Replacements in a nanobody modelled against a DUF2653 family protein

The starting design was a nanobody (VHH) of 117 residues, placed against a DUF2653 family protein from Bacillaceae, or possibly one domain of it. All structures and outcomes here were computed, and none has experimental confirmation. Numbering is sequential along each chain, not by an antibody scheme.

Target sequence: MILLLNEQEIIDGVCVFVANKYDVEPQDVNLQELSYNKSVGFTANATFRGHYNADTLDTEDISEGIVLFLEEFHSFNPDVMTVELKFHKNIFSAEVRVNEDKKTIIL

Starting nanobody: EVQLVESGGGLVQTGGSLRLSCTASGSISDFLLMGWYRQVPGTQYELVAGILEYDILVYEDSVKGRFTISRDNAKNTLYLQMNSLKPEDTGMYYCAGIRKVNGRRSWGQGTQVTVSS

Here is the predicted structure of the unmutated complex.
């Protein structure tokens, strides 16, 4: 099964990652920048309430945040997720492959 | 109660296209999740495509790149554009959704899709 995520869902994943890392609420996190560079890959910069320093996330951090965000859905309690971040024509997106029994995914 | 009504099914040749529509008697923006399921007689329902919370799209592996799910809130309609149809796509297609307010699932009556060789 394949999930397609737009830029907003990637941003939501970044916010969940930072919130989890610093024990704050996702609503307290402000994304400053989501970037792609061929040499370094995907990166994100975020700030959060109570801390004035930006946190810089790499591709693996962003991917972990997407997994954490998706685990909040009851219908996405899979054993394994594989995240592929994409940047095409200045549009960010993600594809998530979910390796699970079709019977456990309920809409 | 909210009713879901499917249309657009029919007989089509391999490689052809169909567009399924699902119209809600209420507002489709009231649904948490909406999707298309299909069933070959004697089998379980399988998810074909869905629109989830945060507008995350989900596709069965065999339809990804051929089928496109979309919705038009102004028309209270969920769509499934089916391109490059194969005989394996033959089945009864159902629209389904989960209401935000109570988590209750609604199903349509189904529309038949038949893909000939």
């Amino acid at each position: 099964m394949i999930l397609l995520l737009n830029e907003q869902e990637i941003i939501d994943g970044v916010c969940v990652f930072v919130a989890n890392k610093y024990d704050v609420e996702p609503q307290d996190v402000n994304l400053q920048e989501l970037s792609y560079n061929k040499s370094v890959g995907f990166t994100a910069n975020a700030t959060f309430r109570g801390h004035y320093n930006a946190d810089t996330l790499d591709t693996e951090d962003i991917s972990e945040g997407i997994v954490l965000f998706l685990e909040e859905f009851h219908s996405f309690n899979p054993d394994v997720m594989t995240v592929e971040l994409k940047f095409h024509k200045n549009i960010f997106s993600a594809e998530v492959r979910v390796n699970e029994d079709k019977k456990t995914i309920i809409l | 109660e909210v009713q879901l009504v499917e249309s657009g099914g029919g007989l089509v040749q391999t490689g052809g296209s169909l567009r399924l529509s699902c119209t809600a008697s209420g507002s489709i923006s009231d649904f948490l999740l909406m999707g298309w399921y299909r069933q070959v007689p004697g089998t379980q329902y399988e998810l074909v495509a869905g629109i989830l919370e945060y507008d995350i799209l989900v596709y069965e592996d065999s339809v990804k790149g051929r089928f496109t799910i979309s919705r038009d809130n102004a028309k209270n309609t969920l769509y499934l554009q089916m391109n490059s149809l194969k005989p394996e796509d033959t089945g009864m297609y159902y629209c389904a959704g989960i209401r935000k307010v109570n988590g209750r699932r609604s199903w349509g009556q189904g529309t038949q899709v038949t893909v000939s060789s």

The binder's CDR2 ran alongside the target's first strand, with backbone hydrogen bonds from L57 to target L4 and from Y59 to target I2. Binder L52, Y54 and I56 lay against a patch comprising target L5, E9, F69 and F76. The target's last residue, L107, sat among binder L33, Y37, I98 and R105. Framework residues added salt bridges: E46 and E60 to target K102, D61 to target R97, and K64 to target E95.

Every replacement was made in the binder. Each design was built on, and compared with, the best one so far, called the baseline.

1. G50W+L52F+Y59I was predicted to bind far worse, and the complex could not be modelled reliably. In the baseline, binder L52 rested against target F76 and Y59 against target L4, while G50 had no stable partner. Added bulk at 50 and 52 may have crowded the interface, but the three effects could not be separated.

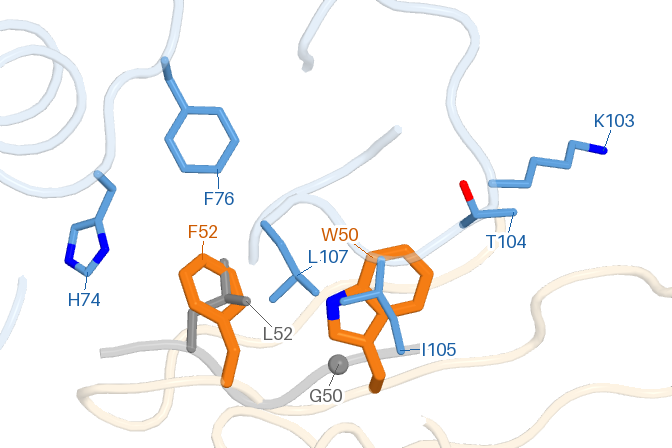
Binder L52F and G50W near target H74, F76, I105 and L107, with old side chains gray, new ones orange and target residues blue. Each close-up shows one of several predicted models, with close polar atoms joined by dashes; a bond that most other predictions lack is treated as absent in the text.

2. E53D+N102D gave a better predicted binder and became the baseline. Binder position 53 only grazed the target, at F73 before and H74 after, and binder position 102 had no lasting contact either way. Elsewhere, binder L57 settled against target L4, Y54 left target E9 and F69, and D55 came near the like charge of target E9. These contacts did not clearly explain the gain.

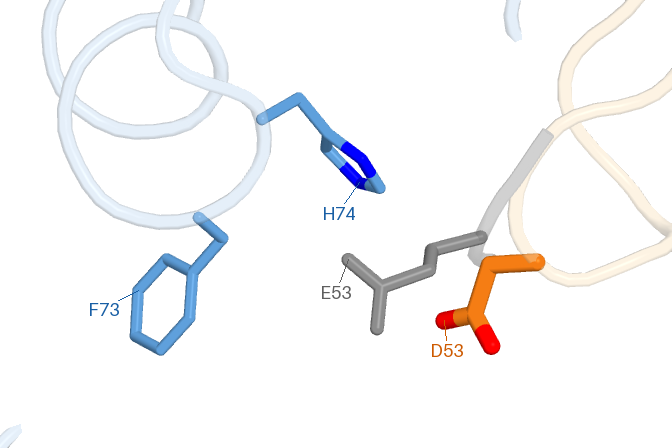
Binder E53D beside target F73 and H74.

3. With L52Y+L57F, predicted binding was far worse. Binder Y52 still met target F76 but lacked the leucine's contact with target H74. Binder F57 kept the backbone hydrogen bond to target L4 and lost the side-chain packing there. Rigid aromatic rings apparently fitted less well than the leucines at one or both sites.

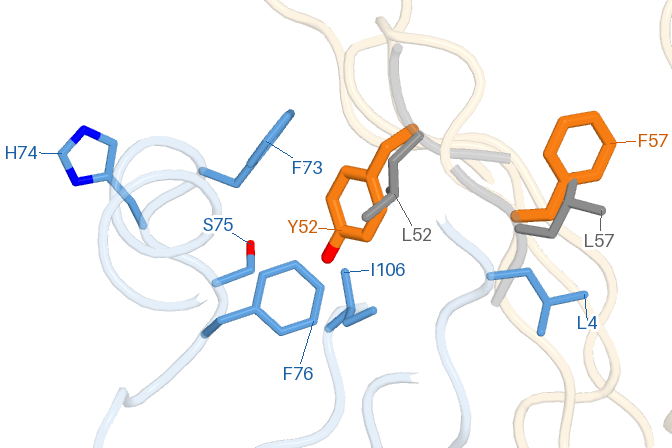
Binder L52Y and L57F with target L4, H74 and F76.

4. D53W+I56M+R105W was a far poorer predicted binder, with no dependable docking arrangement. Binder I56 had been nestled against target L3, E9 and H74, R105 had leaned on target L107, and D53 had only brushed target H74. Either large indole ring, or the loss of isoleucine's branched shape, could have disturbed the fit.

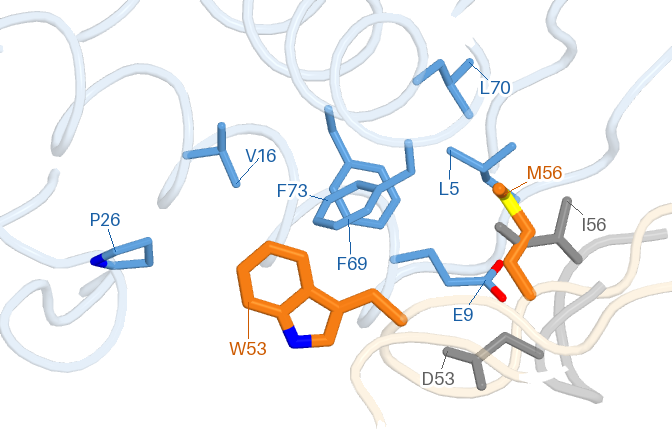
Binder I56M and D53W near target L5, E9, F69 and F73.

5. L33N was predicted to bind better and was carried forward. The asparagine in CDR1 touched target L107, as the leucine had. Around it, binder L47 and L52 gained contact with target L107, and Y37 shifted its packing from there to target I106. The slightly smaller, polar side chain may have let the target's tail seat more fully among its hydrophobic neighbours.

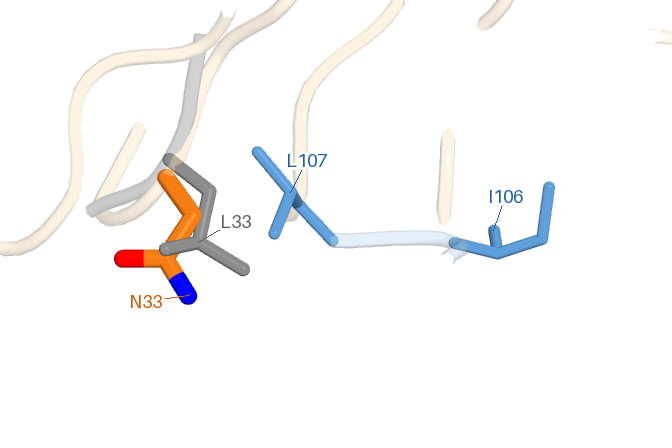
Binder L33N next to target I106 and L107.

6. L57R+Y59W+R105F was predicted to bind worse. The backbone pairing survived and binder W59 still covered target L4, but R57 no longer packed there. Binder F105 only skimmed target I106 and lacked the arginine's hydrogen bond to the backbone of target L107. The salt bridge from binder K64 to target E95 also went. New hydrogen bonds, from binder Y37 to target I105 and D55 to target N6, apparently did not compensate.

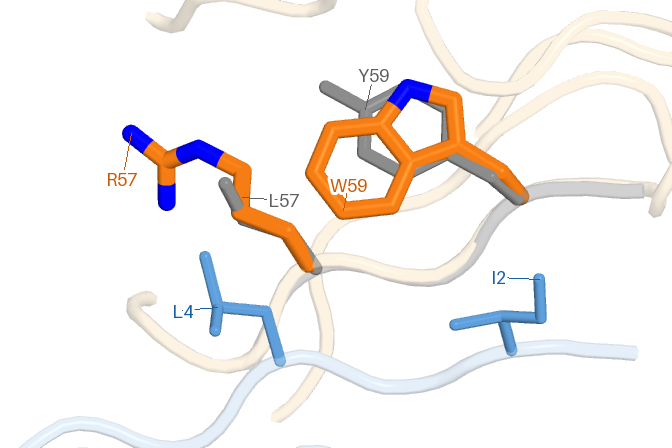
Binder Y59W and L57R beside target I2 and L4.

7. The pair L52F+L57I yielded a far poorer predicted binder whose position on the target was uncertain. In the baseline, binder L52 reached target H74, F76 and L107, and L57 lay along target L4. Both replacements kept hydrophobic character, which suggested that shape also mattered at one or both positions.

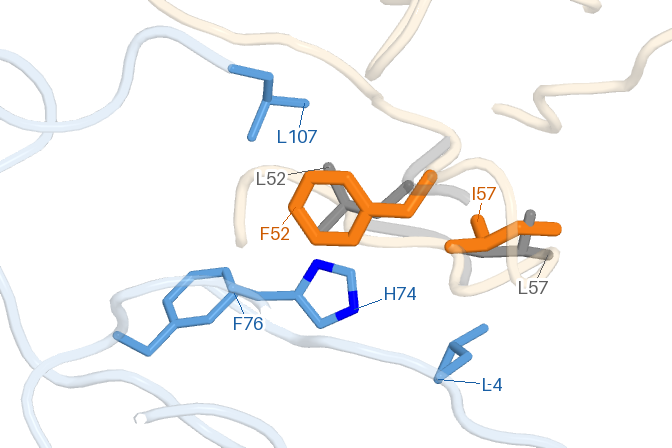
Binder L52F and L57I, laid onto the earlier design's pose, with target L4, H74, F76 and L107.

8. L52E+V58Y+Y59L was predicted to bind far worse and produced no trustworthy complex. In the baseline's arrangement, glutamate at binder 52 would have put a charge beside target F76 and L107. Tyrosine would have needed room where V58 met target M1 and L3, and leucine would have replaced the ring lying on target L4. Any of these might have been costly.

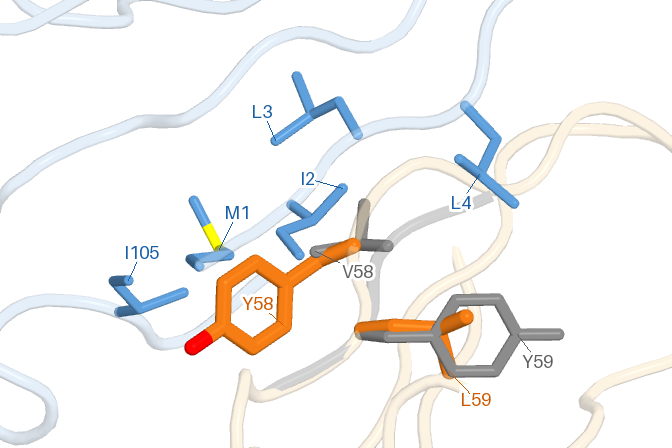
Binder V58Y and Y59L, superimposed on the earlier design's pose, with target M1, I2, L3 and L4.

9. R105W alone made a far poorer predicted binder. Binder R105 had lain against target I106 and hydrogen-bonded to the backbone of target L107. Tryptophan touched L107 but kept neither interaction. Binder Y37 also lost its packing with target I106, and D53 its contacts with target H74. A long, positively charged hydrogen-bond donor seemed to suit the target's carboxyl end better than a bulky ring.

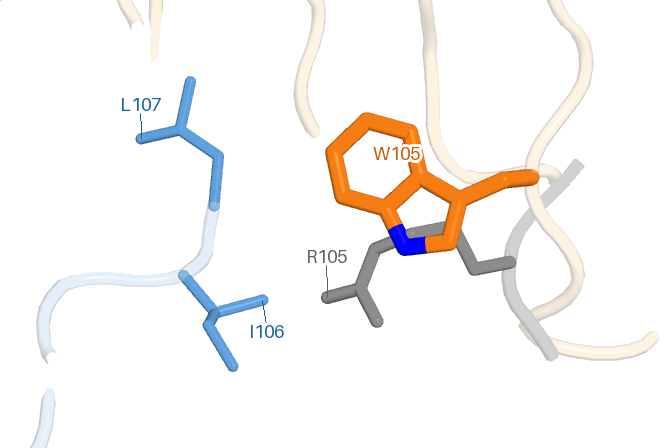
Binder R105W against target I106 and L107.

10. For N33D+G50D, the prediction was worse binding. Neither aspartate held a contact, whereas binder N33 had touched target L107 and G50 had grazed it. Binder Y37 and L47 also lost their hold on L107, while Y37 met target I105 and Q44 met target T104. The tail appeared to have shifted, perhaps because negative charge was unwelcome near its hydrophobic side chain and terminal carboxylate.

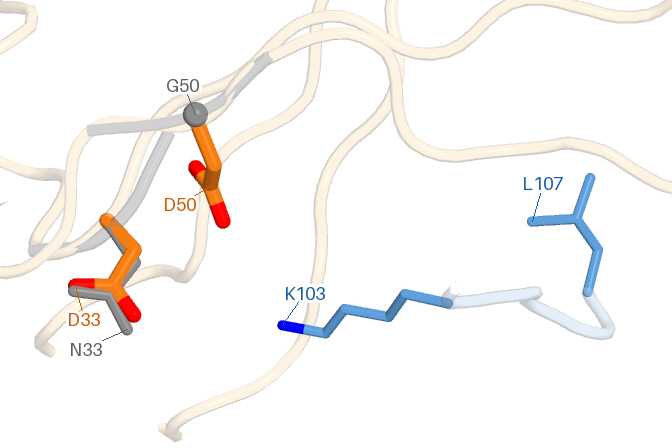
Binder N33D and G50D with target K103 and L107.

11. G50S+I51L+L52N was predicted to bind far worse, and no binding mode emerged with confidence. Binder G50 and I51 had been only marginally in touch with target L107, while L52 had linked it with target H74 and F76. Losing that hydrophobic link was a plausible cause, though it was not tested alone.

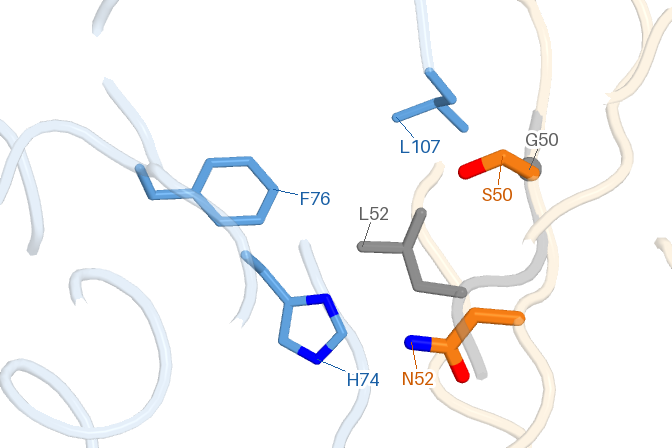
Binder L52N and G50S, laid onto the earlier design's pose, near target H74, F76 and L107.

12. Y54G+D55G+V58A was a better predicted binder and took over as the baseline. Binder Y54 had lacked a stable partner, and D55 had sat near the like charge of target E9. Both glycines just brushed E9. Binder A58 kept target M1 but not L3, and I56 gained target L5. Relief of repulsion and a more pliable turn may have outweighed the loss of the salt bridge from binder E46 to target K102 and of the contacts between D53 and target H74. No replacement could be credited individually.

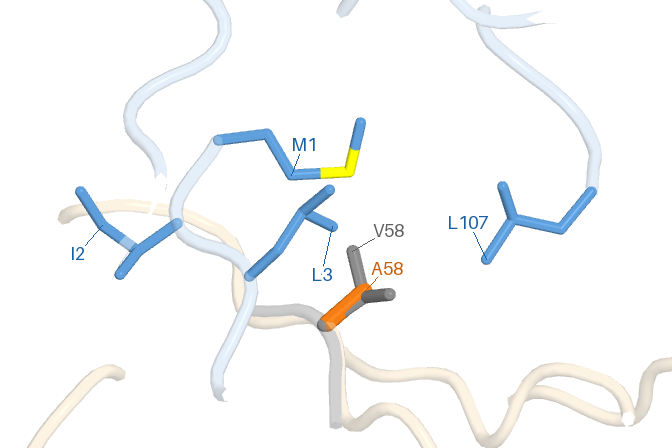
Binder V58A with target M1, I2, L3 and L107.

13. G54H was predicted to bind worse. The histidine rested against target H74, where the glycine had merely grazed target E9. The added contact did not explain the decline. Possibly the turn favored a backbone shape that glycine adopts more easily.

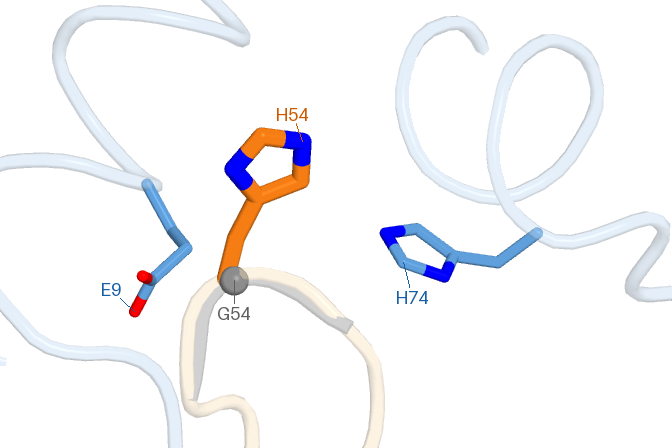
Binder G54H near target E9 and H74.

14. A58L+Y59E came out as a far poorer predicted binder. Binder L58 reached beyond target M1 to L3, F76 and L107, and E59 retained the backbone bond to target I2 and the contact with target L4. Binder I56 moved from target L5 to L3, however, and K64 approached the like charge of target R97. The leucine may have wedged the interface out of position, or the glutamate may have been a poor cover for hydrophobic L4.

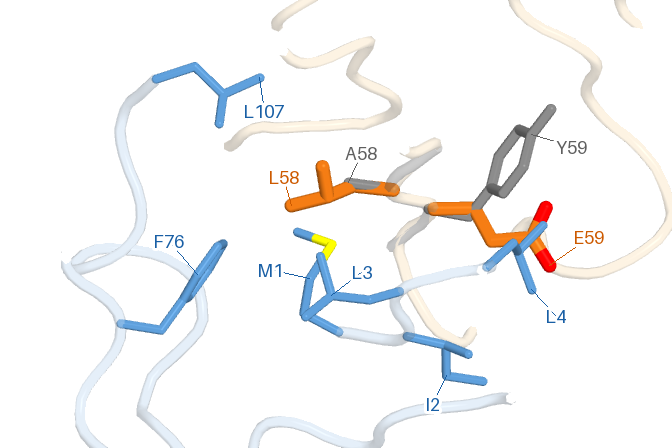
Binder A58L and Y59E among target M1, L3, L4, F76 and L107.

15. D53E left predicted binding about the same, and the baseline stood. Both acids made only glancing contact with target H74, so side-chain length seemed to matter little here. This reversal hinted that N102D had contributed in design 2, although the surrounding loop had since changed.

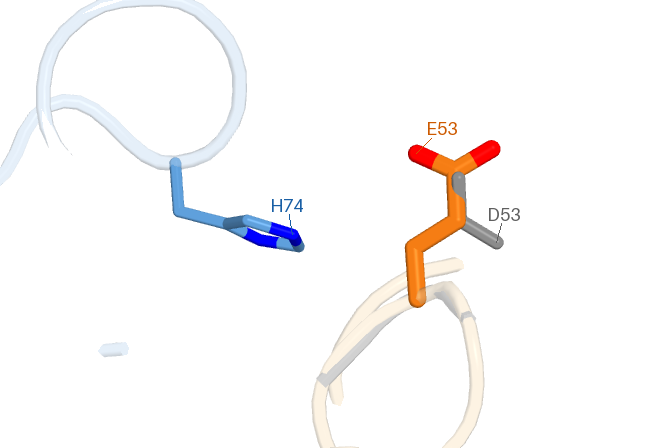
Binder D53E beside target H74.

16. I56K+L57A was predicted to bind far worse, leaving the binder without a reliable placement. Binder I56 had filled the space by target L5, E9 and H74, and L57 had covered target L4. Lysine might in principle have paired with E9, but the two replacements together gave up branched hydrophobic side chains on both faces of the paired strand.

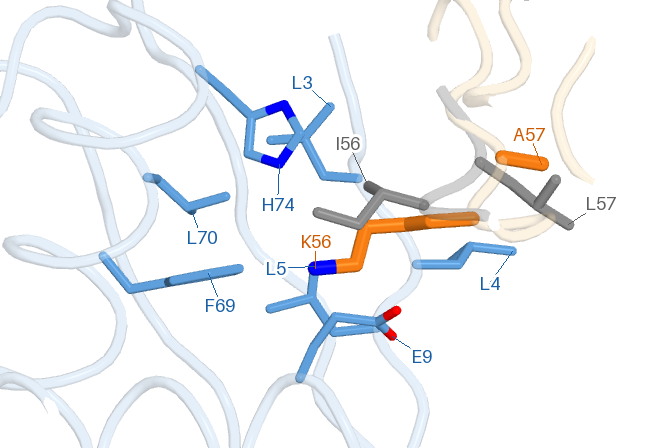
Binder I56K and L57A, overlaid on the earlier design's pose, with target L4, L5, E9 and H74.

17. D53K+G55S+R105W was a poorer predicted binder. Binder K53 gained packing with target H74, S55 hydrogen-bonded to target E9, and I56 reached target F69. Against that, binder L52 lost target H74, and W105, though touching target I106 and L107, lacked the arginine's backbone hydrogen bond. That loss echoed design 9, but the other replacements could also have played a part.

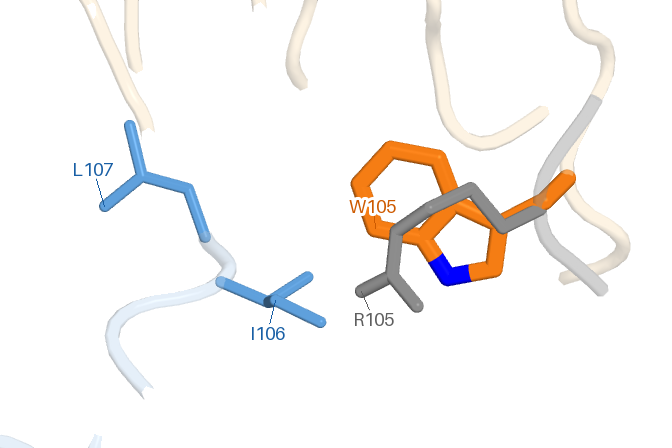
Binder R105W with target I106 and L107.

18. With L52K+D53R+I98L, the nanobody was predicted to bind far worse and its docking was unresolved. Binder L52 and I98 had both enclosed target L107, while D53 had been peripheral. A lysine in the largely hydrophobic site by target F76 and L107 was a likely liability, though the design did not isolate it.

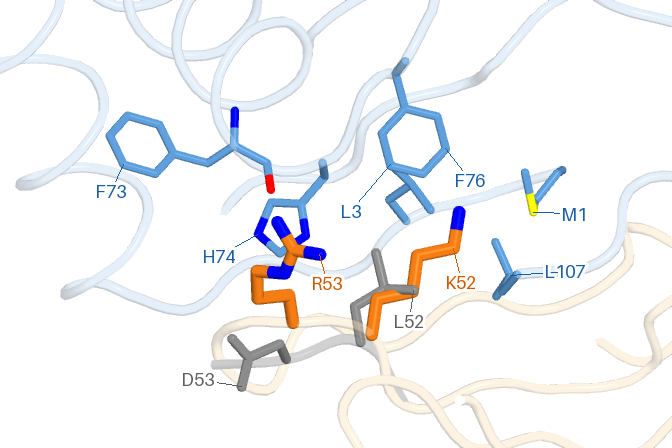
Binder L52K and D53R, laid onto the earlier design's pose, near target F73, H74, F76 and L107.

The best design overall was design 12, carrying L33N+E53D+Y54G+D55G+V58A+N102D. It was predicted to bind far better than the starting nanobody, and its interface was modelled with confidence.

Final nanobody: EVQLVESGGGLVQTGGSLRLSCTASGSISDFLNMGWYRQVPGTQYELVAGILDGGILAYEDSVKGRFTISRDNAKNTLYLQMNSLKPEDTGMYYCAGIRKVDGRRSWGQGTQVTVSS

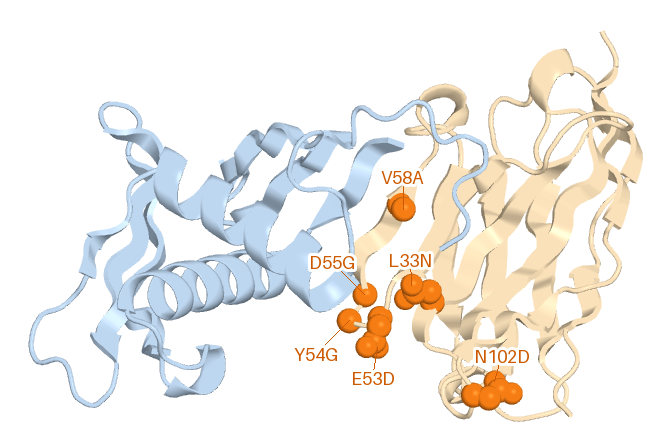
The whole final complex, with the target pale blue, the binder pale orange and side chains that differ from the start shown as orange spheres.

For this target, the predictions favored a binder that paired with its first strand and enclosed its tail. Along the strand, binder L57 and Y59 supplied backbone hydrogen bonds and hydrophobic cover for target L4. Binder I56 fitted against target L5, E9 and H74, and L52 joined target H74 and F76 to L107. Every design that altered one of these positions was a poorer predicted binder, although each carried more than one replacement. Binder D61 and K64 kept complementary charges opposite target R97 and E95.

At the tail, binder Y37, L47 and I98 provided hydrophobic surroundings for target I106 and L107. Single replacements favored asparagine over leucine at binder 33, arginine over tryptophan at 105, and glycine over histidine at 54. Small residues at 55 and 58 were favored as part of a group, and either acid served at 53.

The predictions argued against aromatic, polar or charged substitutes for binder L52, bulk at 58, acids at 33 and 50 together, and losing the hydrogen bond from R105 to the tail. Extra contacts alone did not improve predicted binding, which seemed to depend more on side chains that let the strand and tail sit in place together.